Engineer: The target is an Hsp20/alpha crystallin family protein from Haloarculaceae, possibly one domain of it: MTTHHPQHEVELYREDDTYVVVAELPEAEREAIDVDWTEGHLNIAAEVNTDDRRRVVTRRLSFPKEIDPDGITATYEDDVLEVTLPIIGEGRPQALRIDVE

The starting binder is a nanobody: QVQLVESGGGSVQAGGSLRLSCAASGNKKSRRLMGWFRQAPGKEREGVAALVSLGDSTYYADSVKGRFTVSLDNAKNTVYLQMNSLKPEDTALYYCAAGLHPLGRDLSNPDLYKYWGQGTQVTVSA

Folding the sequences together gives this model.
Amino acid sequence: MTTHHPQHEVELYREDDTYVVVAELPEAEREAIDVDWTEGHLNIAAEVNTDDRRRVVTRRLSFPKEIDPDGITATYEDDVLEVTLPIIGEGRPQALRIDVE
Amino acid sequence: QVQLVESGGGSVQAGGSLRLSCAASGNKKSRRLMGWFRQAPGKEREGVAALVSLGDSTYYADSVKGRFTVSLDNAKNTVYLQMNSLKPEDTALYYCAAGLHPLGRDLSNPDLYKYWGQGTQVTVSA
Repeated sequence: MTTHHPQHEVELYREDDTYVVVAELPEAEREAIDVDWTEGHLNIAAEVNTDDRRRVVTRRLSFPKEIDPDGITATYEDDVLEVTLPIIGEGRPQALRIDVE
Repeated sequence: QVQLVESGGGSVQAGGSLRLSCAASGNKKSRRLMGWFRQAPGKEREGVAALVSLGDSTYYADSVKGRFTVSLDNAKNTVYLQMNSLKPEDTALYYCAAGLHPLGRDLSNPDLYKYWGQGTQVTVSA
């Protein structure tokens, strides 16, 4: 029976001049959570335990505005990972705007 | 580490209003969820209202909806509970509480709140 727990998803918020990424990583080992900033993307990888099953969670996120990589911080507590990304610019000029109909 | 200090409790006649304040300090990530709980003598602690600083979500117990309003003053790191149209059954010790971002969990569940204030008494006389 599949449970309706789509809360394995990552939530993205903007707070003032930062982006805040929040993820539920049940029973992860804090030291084994992999968070890095590579080629303009935030990468999160972790092994979690849910219902006595080990699962690998991976996420790769990009952001509309330019990020200061030296200011990125991450904390993990009570199954919750929170990553804060400081905004330093308006983003990359190569975007092609798509009209929303 | 989060510290929470409530104020604004007191006695009021039914139909009156009070505003509770909760001054918060400490790690912002540990106070993404801010809530008010209450406990009357002989009863279990119950969730009254809550606010999530990311995404503007709020919660109100059915018994207070339309009468109470929770709000946040970010500049003062203070959460308020405006209580209007007070009734004798609102008499209780009111607690401010804080926790991590809830990620869709039930905001009335006290287990989400790791930090608690000492409480402030609200007494509503008939």

Where do they meet?

Analyst: Mostly on target strands, where acidic residues accompany Tyr13, Val20, Val22 and Val80. The binder's Lys28, Arg32 and Lys114 form salt bridges, while its Leu54, Leu100, His101 and Leu103 cover the less polar surface. Numbering is sequential along each chain, without an antibody scheme. All structures and outcomes here are computed, and none has been checked by experiment.

Engineer: The first candidate changes binder leucine 103 to phenylalanine, in CDR3. The leucine rests on target Glu11, Val22, Glu24 and Val80. What happens?

Analyst: It is predicted to stabilize the complex and becomes the current lead. Phe103 keeps those contacts and adds target Ala23, while binder Arg105 gains a salt bridge to target Glu24. The broad ring probably covers this patch more fully, outweighing contacts lost by binder Lys29 and Leu54.

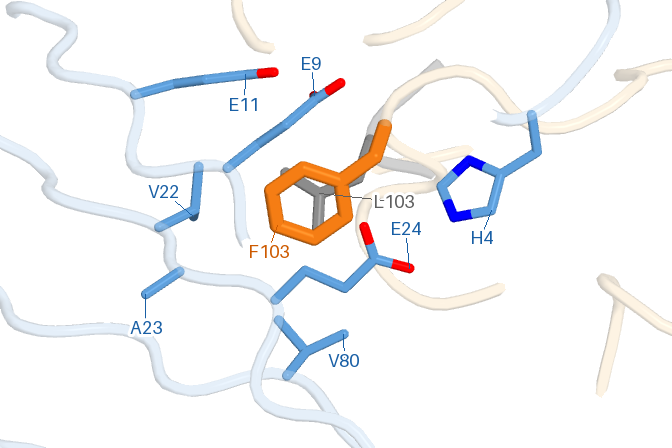
Leucine 103 (gray) to phenylalanine (orange), with target residues including Glu11, Val22, Ala23, Glu24 and Val80 in blue. The close-ups each come from a single predicted structure, whose polar contacts are dashed; the text counts only contacts that most of the models share.

Engineer: What about leucine 54 to arginine with phenylalanine 103 to histidine? Binder Leu54, in CDR2, touches target Tyr13 and Val20, and Phe103 covers the patch just described.

Analyst: This scores far below the current lead. No reliable pose emerges, so contacts cannot explain it. Both substitutions make hydrophobic positions polar, but neither can be blamed separately.

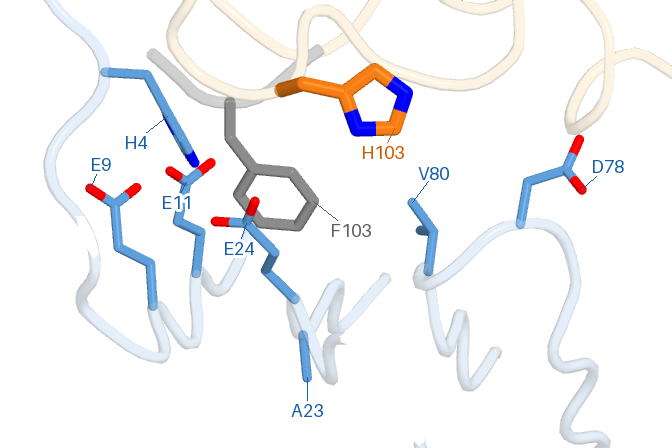
Phenylalanine 103 to histidine, overlaid on the earlier pose near target Glu11, Ala23, Glu24 and Val80.

Engineer: And phenylalanine 103 to serine with arginine 105 to tyrosine, replacing both that ring and the bridge to target Glu24?

Analyst: The pair is predicted to be very damaging. Ser103 reaches only target Glu24, and Tyr105 just grazes target His5 and Gln7. Lost hydrophobic coverage and lost charge pairing may both contribute.

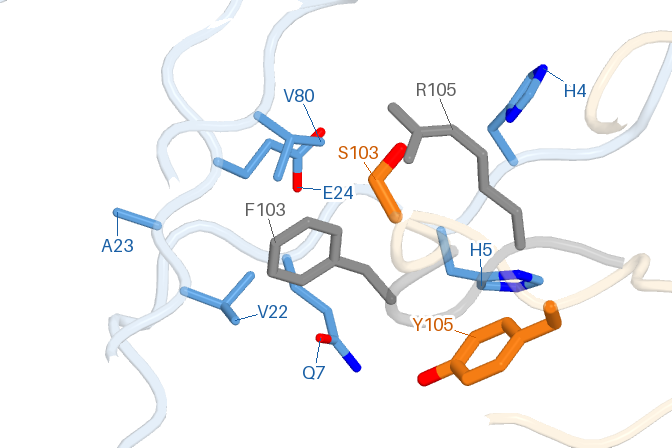
Phenylalanine 103 to serine and arginine 105 to tyrosine, near target His5, Gln7, Val22 and Glu24.

Engineer: At the same ring and bridge, how do phenylalanine 103 to asparagine and arginine 105 to valine fare?

Analyst: They are far inferior by the score. Asn103 hydrogen-bonds to target Glu24 and Val105 meets target Thr3, but the pose shifts and binder His101 loses its bond to target Glu11. The new contacts seem a poor exchange.

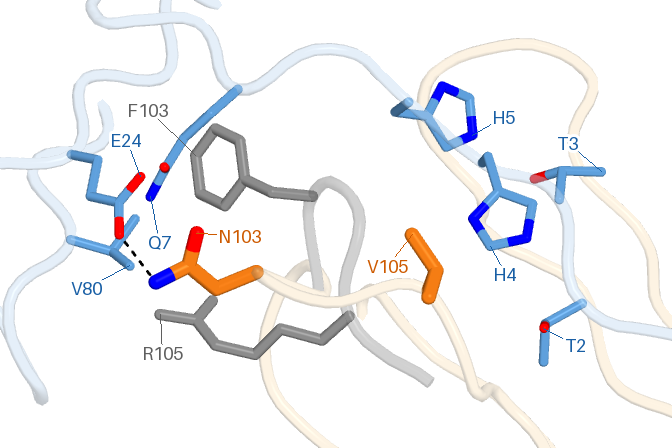
Phenylalanine 103 to asparagine and arginine 105 to valine, near target Thr3, Glu24 and Val80.

Engineer: Binder Gly55 only brushes target Tyr13. What does glycine 55 to arginine do?

Analyst: It scores about level, so the current lead stays. Arg55 lies against target Tyr13, suggesting there is room for a side chain but little to gain from this one.

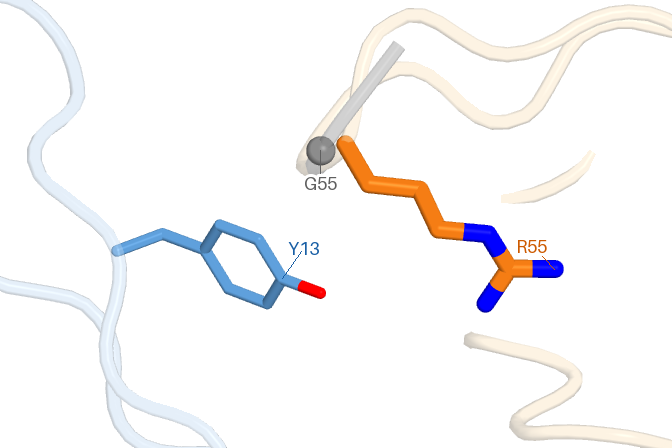
Glycine 55 to arginine, beside target Tyr13.

Engineer: Next is phenylalanine 103 to alanine with aspartate 106 to glycine. The ring covers target Val22 and Val80, while the aspartate has no steady partner on the target.

Analyst: That is predicted to destabilize the complex greatly. Ala103 scarcely reaches target Glu24, and binder His101 again loses its bond to target Glu11. Removing the ring is a plausible cause, though glycine could also loosen the loop.

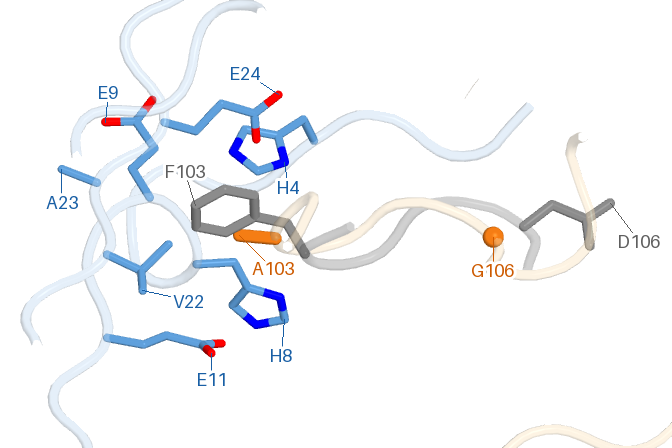
Phenylalanine 103 to alanine and aspartate 106 to glycine, near target Glu11, Val22 and Glu24.

Engineer: Binder Gly104 also lacks a lasting target contact. What about glycine 104 to arginine?

Analyst: It is predicted to be tolerated, with no real change, and is not carried forward. Arg104 meets target His8, outside the main site, which apparently adds little.

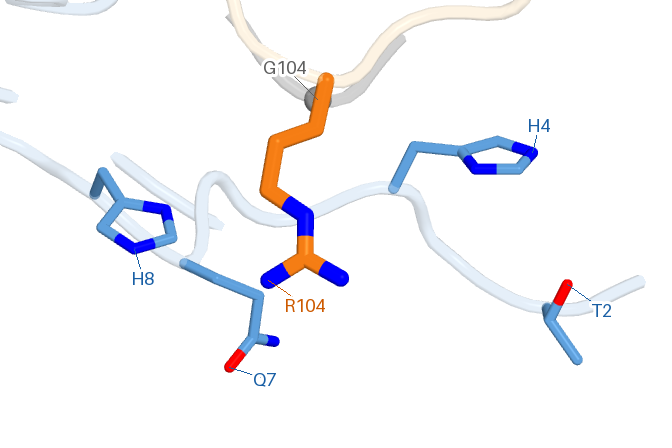
Glycine 104 to arginine, near target His4, Gln7 and His8.

Engineer: Consider arginine 32 to histidine with histidine 101 to lysine. Binder Arg32, in CDR1, bridges target Glu15 and Glu82. Binder His101 bonds to target Glu11 and lies against Tyr13 and Val22.

Analyst: The candidate scores far below the current lead. With no dependable pose, there are no contacts to interpret. The arginine's charge, the histidine's fit or both may matter.

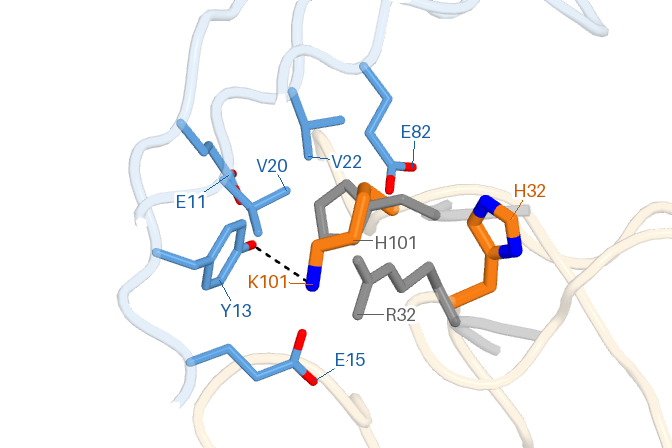
Arginine 32 to histidine and histidine 101 to lysine, with target Glu11, Tyr13, Glu15 and Glu82.

Engineer: How about lysine 29 to tyrosine with leucine 54 to isoleucine? The lysine bonds to target Thr75 and touches Glu82, and the leucine sits on target Tyr13 and Val20.

Analyst: Heavy damage is predicted. Tyr29 keeps the lysine's neighbors without its hydrogen bond, and Ile54 trades target Val20 for Glu15. Binder Lys28 and Lys114 lose their bridges to target Glu15 and Glu77, respectively, so the disturbance seems to spread.

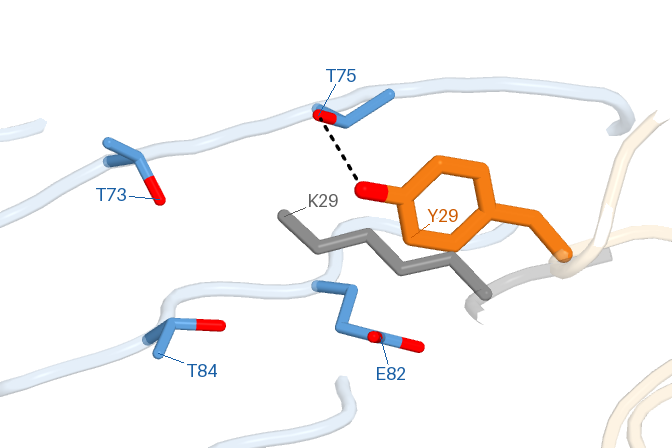
Lysine 29 to tyrosine, near target Thr73, Thr75, Glu82 and Thr84.

Engineer: And lysine 29 to arginine with leucine 100 to valine? That lysine meets target Thr75 and Glu82, while the leucine contacts target Glu77, Asp78 and Val80.

Analyst: This is superior by the score, and both substitutions join Phe103 in the current lead. Arg29 hydrogen-bonds to target Thr73, including its backbone, and to Thr75 and Thr84, while forming a salt bridge with Glu82. Val100 keeps the leucine's partners, and binder Tyr115 gains a bond to target Glu77. Arginine's broad, charged tip plausibly suits this polar patch, but the valine may share the credit.

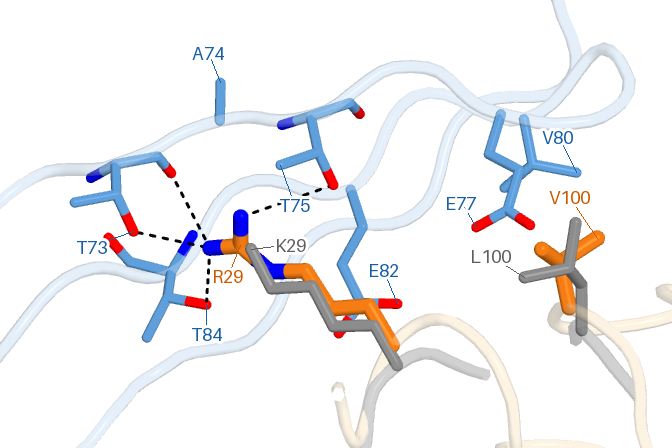
Lysine 29 to arginine and leucine 100 to valine, with target Thr73, Thr75, Glu77, Val80, Glu82 and Thr84.

Engineer: From there, take arginine 29 to tyrosine with tyrosine 115 to arginine, replacing that threonine network and the bond to target Glu77.

Analyst: It scores below the current lead. Arg115 forms salt bridges with target Glu77 and Asp78, but Tyr29 merely leans on target Thr75 and Glu82. The added bridges apparently fail to repay the lost network.

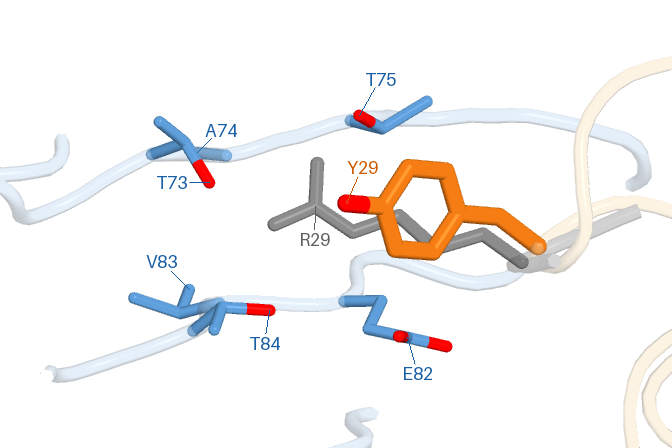
Arginine 29 to tyrosine, near target Thr73, Thr75, Glu82 and Thr84.

Engineer: What of leucine 54 to valine with valine 100 to leucine? Binder Leu54 now touches target Tyr13, and Val100 meets target Glu77, Asp78 and Val80.

Analyst: Strong destabilization is predicted. Val54 adds target Glu15 and Leu100 keeps the same partners, yet binder Arg29 leaves target Thr73 and Ala74 and pairs with Glu77. That rearrangement may be the cost, and either substitution could cause it.

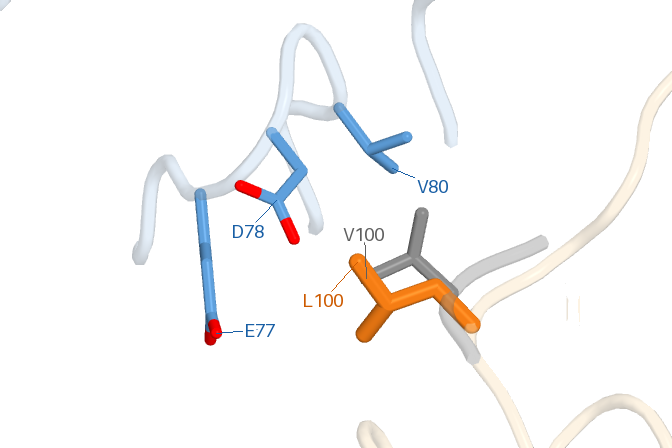
Valine 100 to leucine, beside target Glu77, Asp78 and Val80.

Engineer: Now glycine 55 to lysine with phenylalanine 103 to valine. The glycine skims target Tyr13, and the ring spans target Glu9, Glu11, Val22, Ala23, Glu24 and Val80.

Analyst: By the score, it is far inferior. Lys55 rests on target Tyr13, while Val103 retains only target Glu24. Since arginine at 55 is tolerated in the earlier lead, suspicion falls on the valine, which is hydrophobic but probably too short.

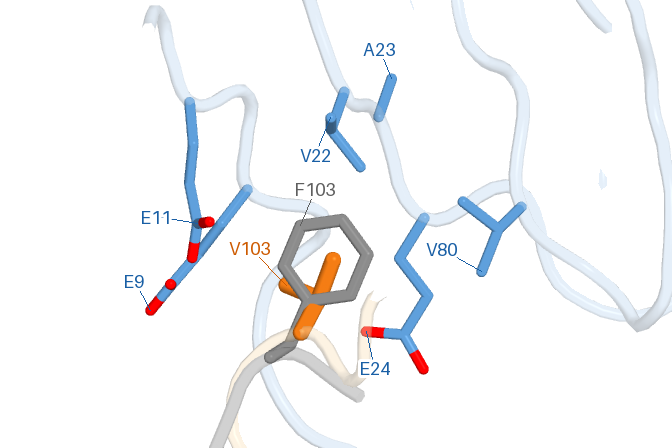
Phenylalanine 103 to valine, near target Val22, Ala23, Glu24 and Val80.

Engineer: What does valine 100 to glutamate do alone, at the contact with target Glu77, Asp78 and Val80?

Analyst: It is predicted to destabilize the complex severely. Glu100 puts negative charge beside target Glu77 and Asp78, making repulsion the likely reason. Binder Arg29 also gives up target Thr73 for backbone bonds elsewhere.

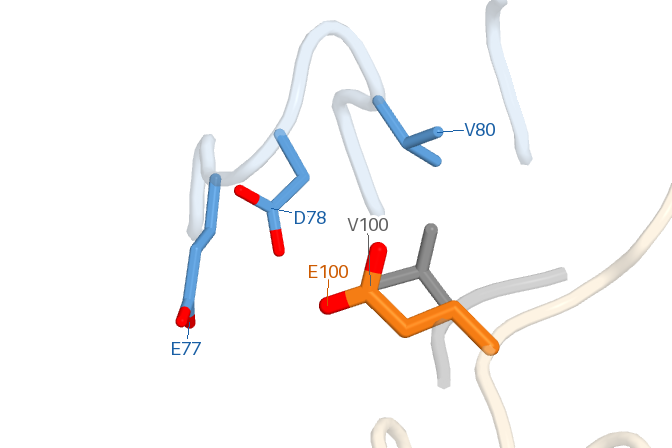
Valine 100 to glutamate, beside target Glu77, Asp78 and Val80.

Engineer: And leucine 54 to phenylalanine with phenylalanine 103 to tyrosine? The old residues cover target Tyr13 and the patch around Val22, respectively.

Analyst: The pair scores far below the current lead, and its placement is too uncertain to show why. Extra bulk at 54 or a buried hydroxyl at 103 are only possibilities.

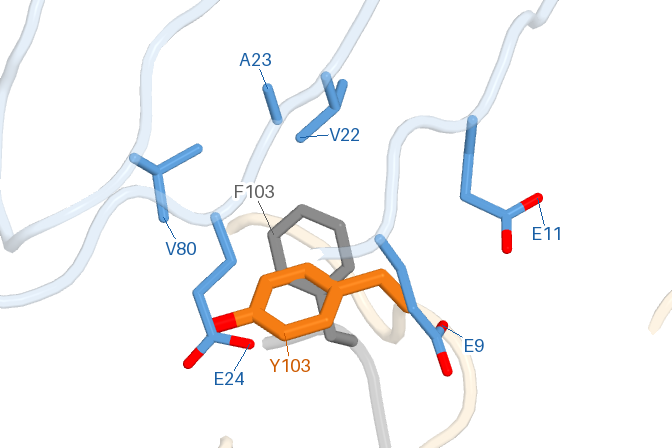
Phenylalanine 103 to tyrosine, with target Glu11, Val22, Glu24 and Val80.

Engineer: How does leucine 54 to tyrosine fare by itself, at that contact with target Tyr13?

Analyst: It is predicted to be damaging. Tyr54 touches target Tyr13 and Val20 and bonds to Glu15, but binder Lys28 and Arg32 lose their bridges to that glutamate, and binder His101 loses target Tyr13. The larger ring seems to gain contacts at its neighbors' expense.

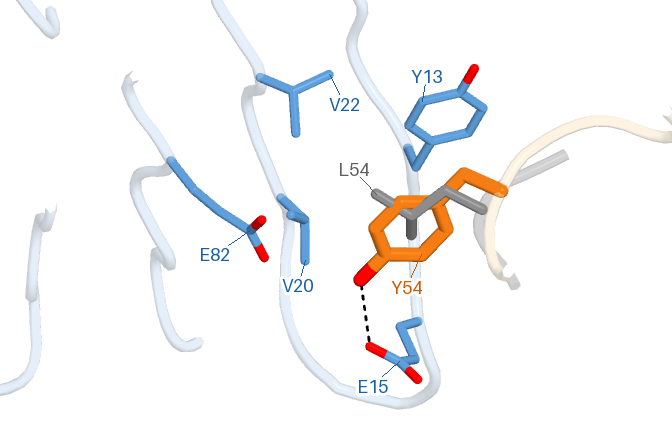
Leucine 54 to tyrosine, near target Tyr13, Glu15 and Val20.

Engineer: What about arginine 32 to tyrosine, replacing the bridges to target Glu15 and Glu82?

Analyst: That is far inferior by the score. Tyr32 hydrogen-bonds to target Glu82, but the bridges vanish and binder Arg29 slips off target Thr73. Positive charge between those glutamates appears important.

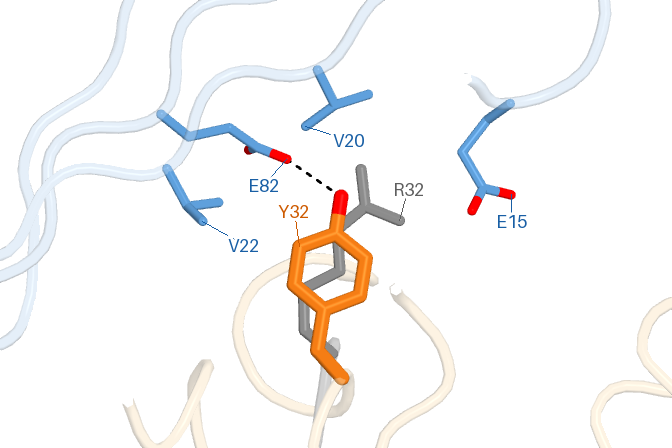
Arginine 32 to tyrosine, with target Glu15, Val20, Val22 and Glu82.

Engineer: Which design is best overall?

Analyst: The one combining leucine 103 to phenylalanine, lysine 29 to arginine and leucine 100 to valine. It scores far above the start, and its interface is predicted with confidence: QVQLVESGGGSVQAGGSLRLSCAASGNKRSRRLMGWFRQAPGKEREGVAALVSLGDSTYYADSVKGRFTVSLDNAKNTVYLQMNSLKPEDTALYYCAAGVHPFGRDLSNPDLYKYWGQGTQVTVSA

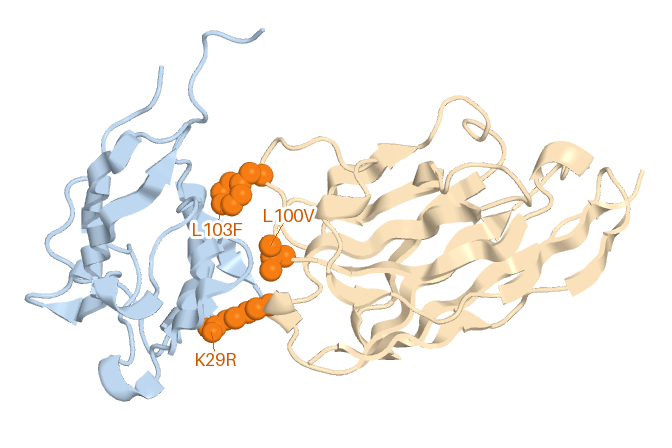
The final complex, with the target pale blue, the binder pale orange and the substituted side chains as orange spheres.

Engineer: So what does this target want from a binder?

Analyst: The predictions favor hydrophobic coverage of its valines, with positive charges paired to the nearby acids. On the binder, that means phenylalanine at 103 over target Val22 and Val80, arginine at 32 between target Glu15 and Glu82, and arginine at 29 among the target's threonines, together with a compact valine at 100. Binder Leu54, His101 and Arg105 are best retained, though the latter two change only in paired substitutions.

The predictions disfavor small or polar residues at 103, negative charge at 100 and bulky rings at 54. Arginine at 55 or 104 brings no clear gain, so charge seems to help only where it has a partner, and a new contact appears to be worth little if it displaces established ones.